Biochemist: The target is the PTS EIIB type-4 domain-containing protein from Enterococcaceae.

Target sequence: MPVKLIRVDHRLIHGQVGFTWTKFLQANCILIASDAIMEDPLKMTAMKMATPNGVKLVMKNIEDSTKALNSGVTDKYSLLILCESVEDVYRLTQQVPSLKEVNLGGMKDAANRKQVSKSVHLSQQDIALIKEMDQAGITLTIQMVPDEQAINVNKLI

Starting minibinder: MIEEVLDEVRSLAKLARYKFLAAMAYNLEYGDDDLKELRIEILDLNKDEKKEVKRIYKKVLGFSDSERKRVFKIILPEVDYVIEDFDD

The two are predicted to dock like this:
């Protein structure tokens, strides 16, 4: 069972949005790949609370996530991967060659970010990394929920 | 008062305390002031536990951000949760 989706979402697993994607994908496992979350017990608790019943939650920094994905230990799961940022997903895709599709979910406004859709705000660094991933053959789409039409982010930057 | 709330949280059964703490974490991280997420999390508790958890949580929602963080930081080490890993 391969990776079903890689999603970037500032809030990671939150409310019914996280639940909606796990049900749509028939995922039985979520990997949160984040250096920041491993330093944040408050956020780790929130993610555990937001994880649907019957779905396994694994949280790892980027290096350990890469090792797990490349080792094949994840192959028996129907896996949803969540990252907090474009930089994190860039690091992941650079080290795990099989990851060719990235979904961009909610990305909150902050200093030095440009709004590119209703819910997606990107910094200049984010845009540069997105263009680099696109040139490497990685498809990046904006889609907040499964019922929405996916939009290639490069049409908006 | 924070000390009264701490005593009330400590009086909850272990599972109820975990669910209370998880709901607090979600509120602190994302700013939700709605009981919606709490109600989902406590569905498997008995009627008296649901009522007590909701009562205590409403008190916490009335606290300042710093007071809520203090309650969370004091109680978190008293609750044991398992970080899961992939099976071989």
């Amino acid at each position: 069972m391969p990776v079903k989706l890689i999603r970037v979402d500032h809030r990671l697993i939150h409310g019914q949005v996280g639940f909606t994607w796990t049900k749509f994908l028939q995922a039985n496992c979520i990997l949160i790949a984040s250096d920041a979350i491993m330093e944040d017990p408050l956020k780790m608790t929130a993610m555990k609370m937001a994880t649907p019943n019957g779905v396994k939650l694994v949280m790892k920094n980027i290096e350990d996530s890469t090792k797990a994905l490349n080792s094949g230990v994840t192959d028996k799961y129907s896996l949803l991967i969540l990252c907090e940022s474009v930089e994190d997903v860039y690091r992941l895709t650079q080290q795990v060659p099989s990851l060719k599709e990235v979904n961009l979910g909610g990305m909150k406004d902050a200093a030095n970010r440009k709004q590119v859709s209703k819910s997606v705000h990107l910094s200049q660094q984010d845009i540069a990394l997105i263009k680099e991933m696109d040139q490497a053959g990685i498809t990046l789409t904006i889609q907040m929920v499964p019922d929405e039409q996916a939009i290639n982010v490069n049409k908006l930057i | 008062m924070i000390e009264e709330v701490l005593d009330e949280v400590r009086s909850l059964a272990k599972l109820a305390r975990y669910k209370f703490l998880a709901a607090m974490a979600y509120n602190l991280e994302y700013g939700d002031d709605d009981l919606k997420e709490l109600r989902i999390e406590i569905l498997d508790l008995n009627k008296d536990e649901k009522k007590e958890v909701k009562r205590i949580y409403k008190k916490v929602l009335g606290f300042s951000d710093s007071e809520r963080k203090r309650v969370f930081k004091i109680i978190l080490p008293e609750v044991d949760y398992v970080i899961e890993d992939f099976d071989d």

Structural biologist: All structures and outcomes here are computed, so every judgment about binding rests on prediction rather than measurement.

Biochemist: What does F to M at position 86 of the binder do?

Structural biologist: The modelled interface deteriorates. F86, in the binder's tail, nestles among target C29, L31, V58, K60, A68, V73, T74 and Y77. The mutant has no reliable docking arrangement, suggesting that a flexible chain substitutes poorly for a flat ring in this largely hydrophobic pocket.

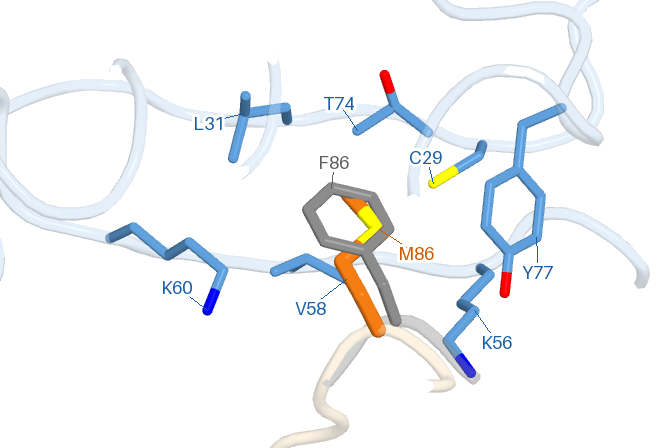
F to M at position 86 near target C29, L31, V58 and Y77, with the old side chain gray, the new one orange and target residues blue. In every panel, a dashed line is a polar contact in that particular model; the text goes by what most predictions agree on, which may be fewer bonds.

Biochemist: And Y to I at position 26?

Structural biologist: Here too the modelled interface deteriorates. Y26, in the binder's second helix, rests against target H14, while the mutant cannot be placed confidently. Isoleucine's short, branched shape may suit this spot poorly.

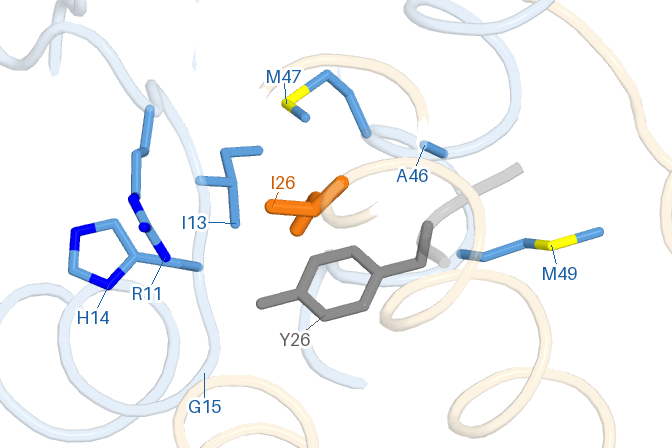
Y to I at position 26, near target I13 and H14.

Biochemist: What about L to M at position 76?

Structural biologist: The modelled interface holds steady. In the fifth helix, L76 only grazes target T45, whereas methionine packs against it, and binder I40 picks up target F19. These additions bring no evident benefit, so the starting design remains our reference, the best so far.

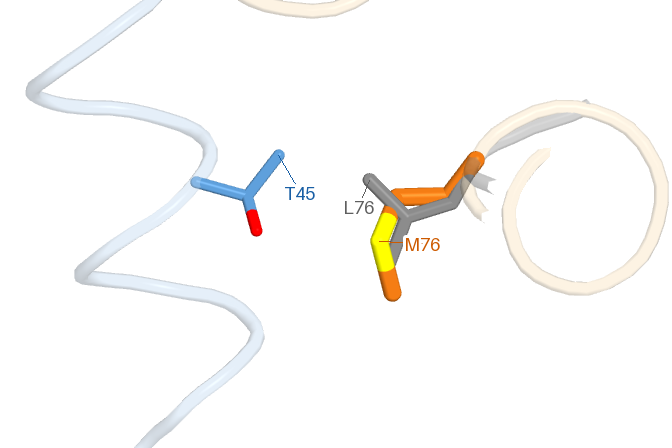
L to M at position 76 beside target T45, with the old binder superimposed on the new pose.

Biochemist: How does D to I at position 88 fare?

Structural biologist: The modelled interface is essentially unchanged. The terminal aspartate's backbone hydrogen bond to target K76 gives way to glancing contact with target V73 and K76, and binder I83 leaves target M44. Neither lost contact appears essential.

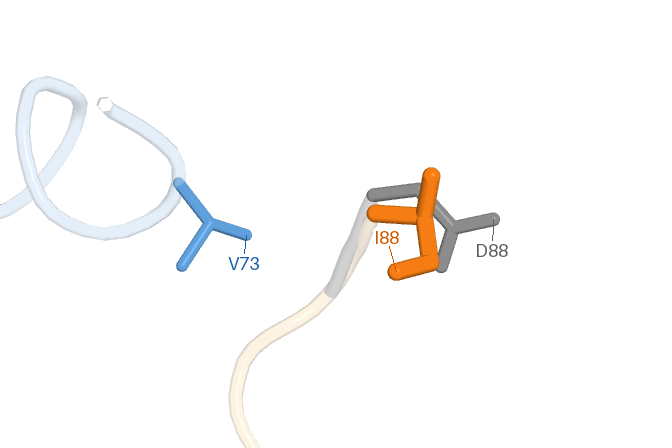
D to I at position 88, near target V73.

Biochemist: What happens with F to Y at position 86?

Structural biologist: The modelled interface deteriorates. Phenylalanine's pocket packing is replaced by an uncertain pose. Tyrosine adds only a hydroxyl, which may be too bulky or too polar beside target L31 and V58.

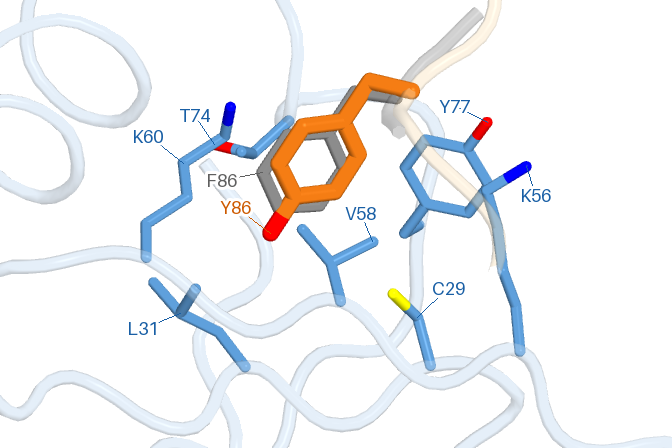
F to Y at position 86, among target C29, L31, V58 and Y77.

Biochemist: And F to H at position 86?

Structural biologist: Again the modelled interface deteriorates, with no dependable pose. Histidine is smaller and more polar than phenylalanine, so a ring alone is apparently insufficient for this pocket.

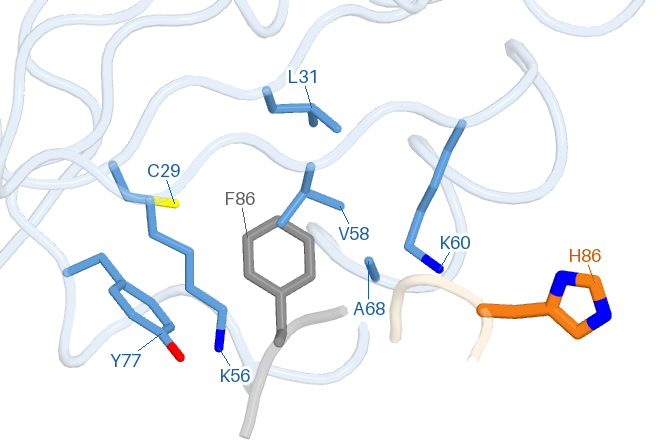
F to H at position 86 near target L31, V58 and Y77, with the mutant superimposed on the reference pose.

Biochemist: What comes of Y to M at position 26?

Structural biologist: The modelled interface stays about level. Methionine gives up the packing on target H14 and merely brushes target I13, A46 and M47. The ring is therefore dispensable, and perhaps a flexible chain adapts where isoleucine cannot. The reference stands.

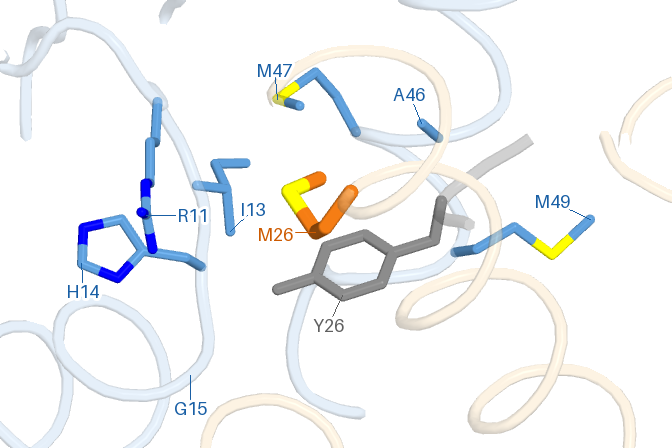
Y to M at position 26, near target I13, H14, A46 and M47.

Biochemist: How about D to K at position 85?

Structural biologist: With that replacement the modelled interface deteriorates. In the tail, D85 forms a salt bridge with target K60 and hydrogen-bonds through its backbone to target K56. The mutant lacks a convincing pose, plausibly because reversing the charge turns attraction to K60 into repulsion.

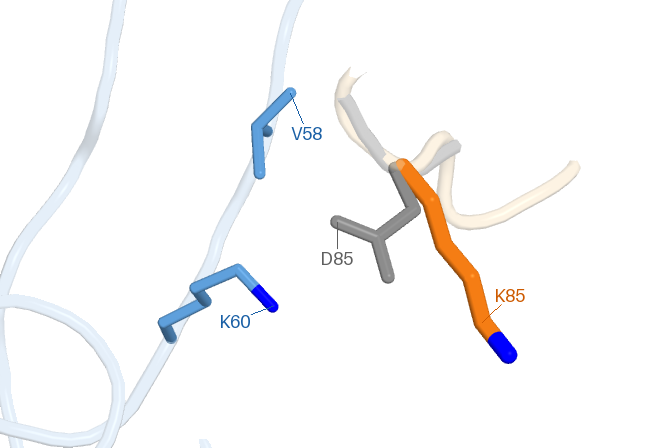
D to K at position 85, near target V58 and K60.

Biochemist: One mutant combines A to S at position 22, E to Y at position 29 and Y to R at position 30. What happens?

Structural biologist: The modelled interface deteriorates. Along the second helix, A22 originally touches target M49, E29 lies near the like-charged target D40, and Y30 leans on target R11. The mutant's placement is unreliable. Setting arginine beside R11 could be unfavorable, but no single replacement can be blamed.

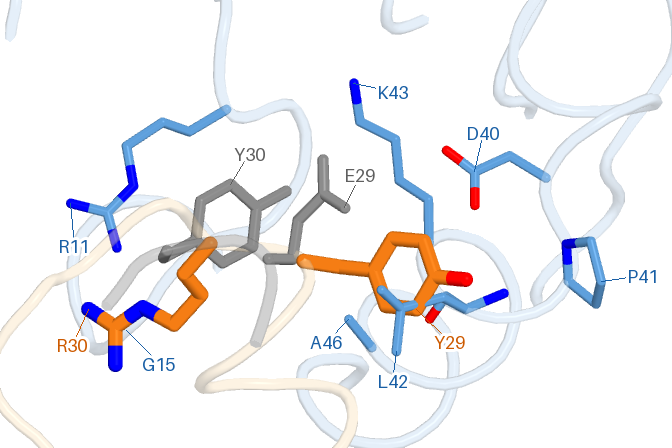
E to Y at position 29 and Y to R at position 30 near target R11 and D40, with the mutant superimposed on the reference pose.

Biochemist: What about E to L at position 41, E to D at position 84 and D to E at position 85 together?

Structural biologist: The modelled interface improves, and this mutant becomes the reference. In the third helix, E41 only skims target M49 and A50, whereas leucine packs on A50, a nonpolar match. D84 still touches target K56 but trades a hydrogen bond to the target L57 backbone for a salt bridge with target K48. E85 preserves the links to target K56 and K60, while binder I83 loses target M44. The new packing and charge pairing could both help, but their contributions cannot be separated.

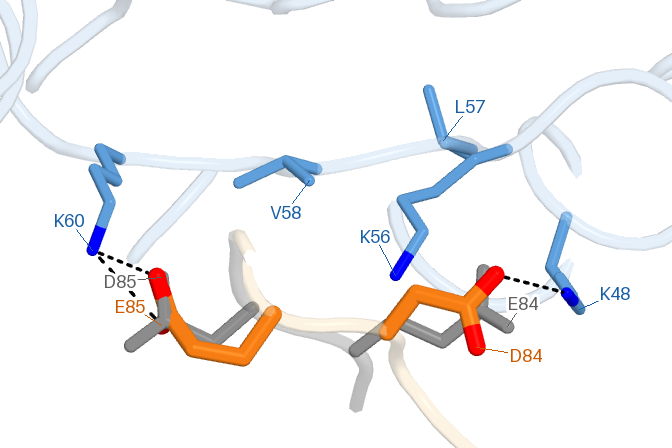
E to D at position 84 and D to E at position 85, near target K48, K56 and K60.

Biochemist: What does D to M at position 87 do?

Structural biologist: It leaves the modelled interface much as it is. This tail residue loses its salt bridge with target K56, but its backbone keeps a hydrogen bond to target Y77 and adds one to target K76. The charge seems optional.

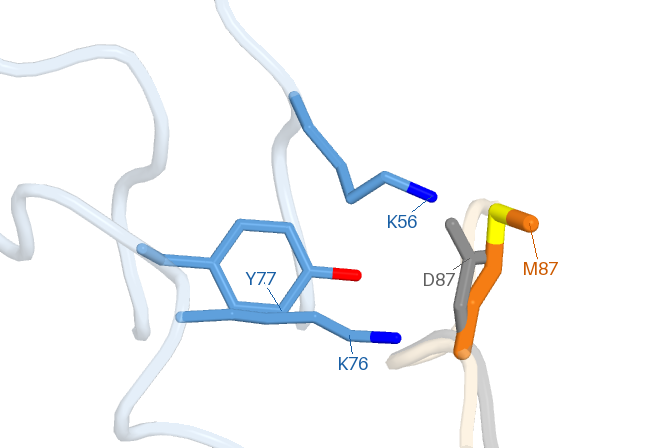
D to M at position 87, near target K56, K76 and Y77.

Biochemist: And D to E at position 87?

Structural biologist: Again the modelled interface barely shifts. Glutamate retains the salt bridge with target K56 and the backbone bond to target Y77, adding another to target K76. The position looks tolerant, and the reference keeps D87.

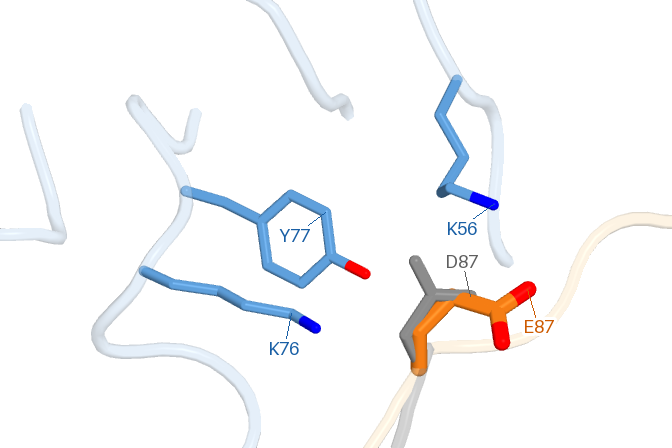
D to E at position 87, near target K56, K76 and Y77.

Biochemist: What follows from A to Y at position 25?

Structural biologist: The modelled interface improves greatly, giving a new reference. From the second helix, alanine reaches only target A46, while tyrosine spreads across target L42, K43 and A46, probably covering helix surface that a methyl group leaves exposed. Elsewhere, binder K19 gains a hydrogen bond to the target T51 backbone, and binder L76 meets target M49. Binder Y26 leaves target A50, and binder E29 no longer sits close to target D40, which may ease repulsion.

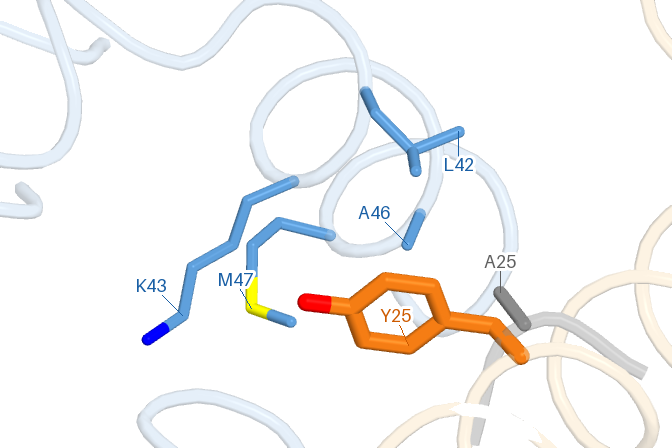
A to Y at position 25, beside target L42, K43 and A46.

Biochemist: How does Y to V at position 81 turn out?

Structural biologist: The modelled interface improves, so valine is carried into the reference. Both side chains pack on target T45 and K48, but binder I83 now contacts target K48 and M59, and binder D84 hydrogen-bonds to the target L57 backbone. The smaller residue may let the tail settle more snugly.

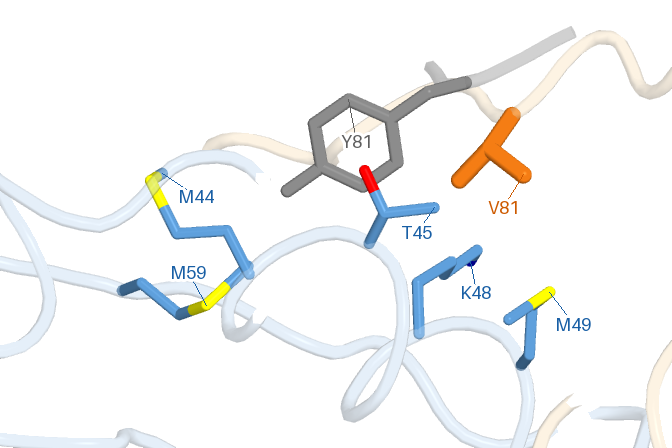
Y to V at position 81, near target T45, K48 and M59.

Biochemist: And I to L at position 40?

Structural biologist: There is no appreciable change in the modelled interface. Either isomer packs on target G15 from the third helix, so branching seems unimportant here. The reference retains isoleucine.

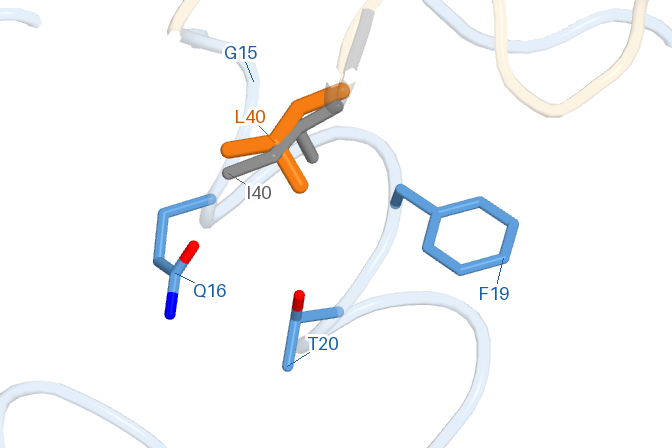
I to L at position 40, near target G15 and F19.

Biochemist: What about F to I at position 86?

Structural biologist: The modelled interface deteriorates. Isoleucine makes no persistent contact in the pocket that phenylalanine fills, and the salt bridges from binder E85 to target K60 and binder D87 to target K56 disappear. Hydrophobicity alone seems inadequate, and the ring probably anchors its neighbors too.

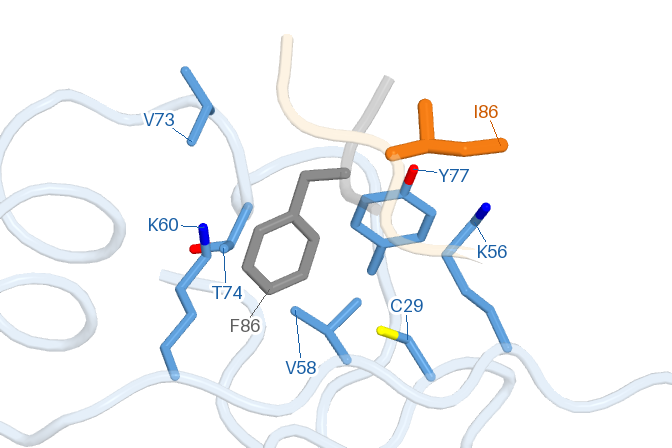
F to I at position 86, near target K56, V58, K60 and Y77.

Biochemist: What happens with I to F at position 83?

Structural biologist: The modelled interface comes out about the same. Phenylalanine keeps this tail position's contacts with target K48 and M59 and adds target M44 and T45. Binder I40 gains target F19, and the binder D87 backbone bonds to target K76, but binder D84 loses its hydrogen bond to the target L57 backbone. Gains and losses may cancel, and I83 stays.

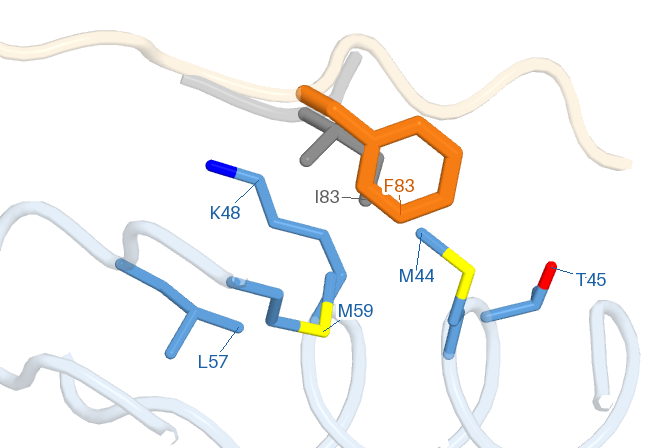
I to F at position 83, among target M44, T45, K48 and M59.

Biochemist: Which design is best overall?

Structural biologist: The one carrying Y25, L41, V81, D84 and E85. Its modelled interface is confidently predicted and improves greatly on the start.

Final sequence: MIEEVLDEVRSLAKLARYKFLAAMYYNLEYGDDDLKELRILILDLNKDEKKEVKRIYKKVLGFSDSERKRVFKIILPEVDVVIDEFDD

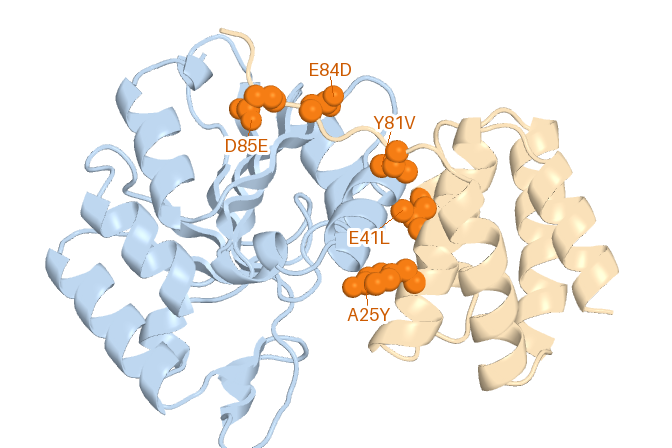
The final complex, with the target pale blue, the binder pale orange and side chains that differ from the start as orange spheres.

Biochemist: So what does this target want from a binder?

Structural biologist: The predictions favor phenylalanine at binder position 86, in the pocket around target L31, V58 and Y77, and tyrosine at 25, lying across target L42, K43 and A46. They prefer valine to tyrosine at 81. Acidic residues at 84 and 85, paired with target K48 and K60, and leucine at 41, against target A50, are favored as a set.

Binder positions 40, 76, 83, 87 and 88 tolerate the replacements tried, as does 26 with methionine, though extra contacts alone do not guarantee improvement. The predictions argue against methionine, tyrosine, histidine or isoleucine at 86, lysine at 85, isoleucine at 26, and the combination of S22, Y29 and R30.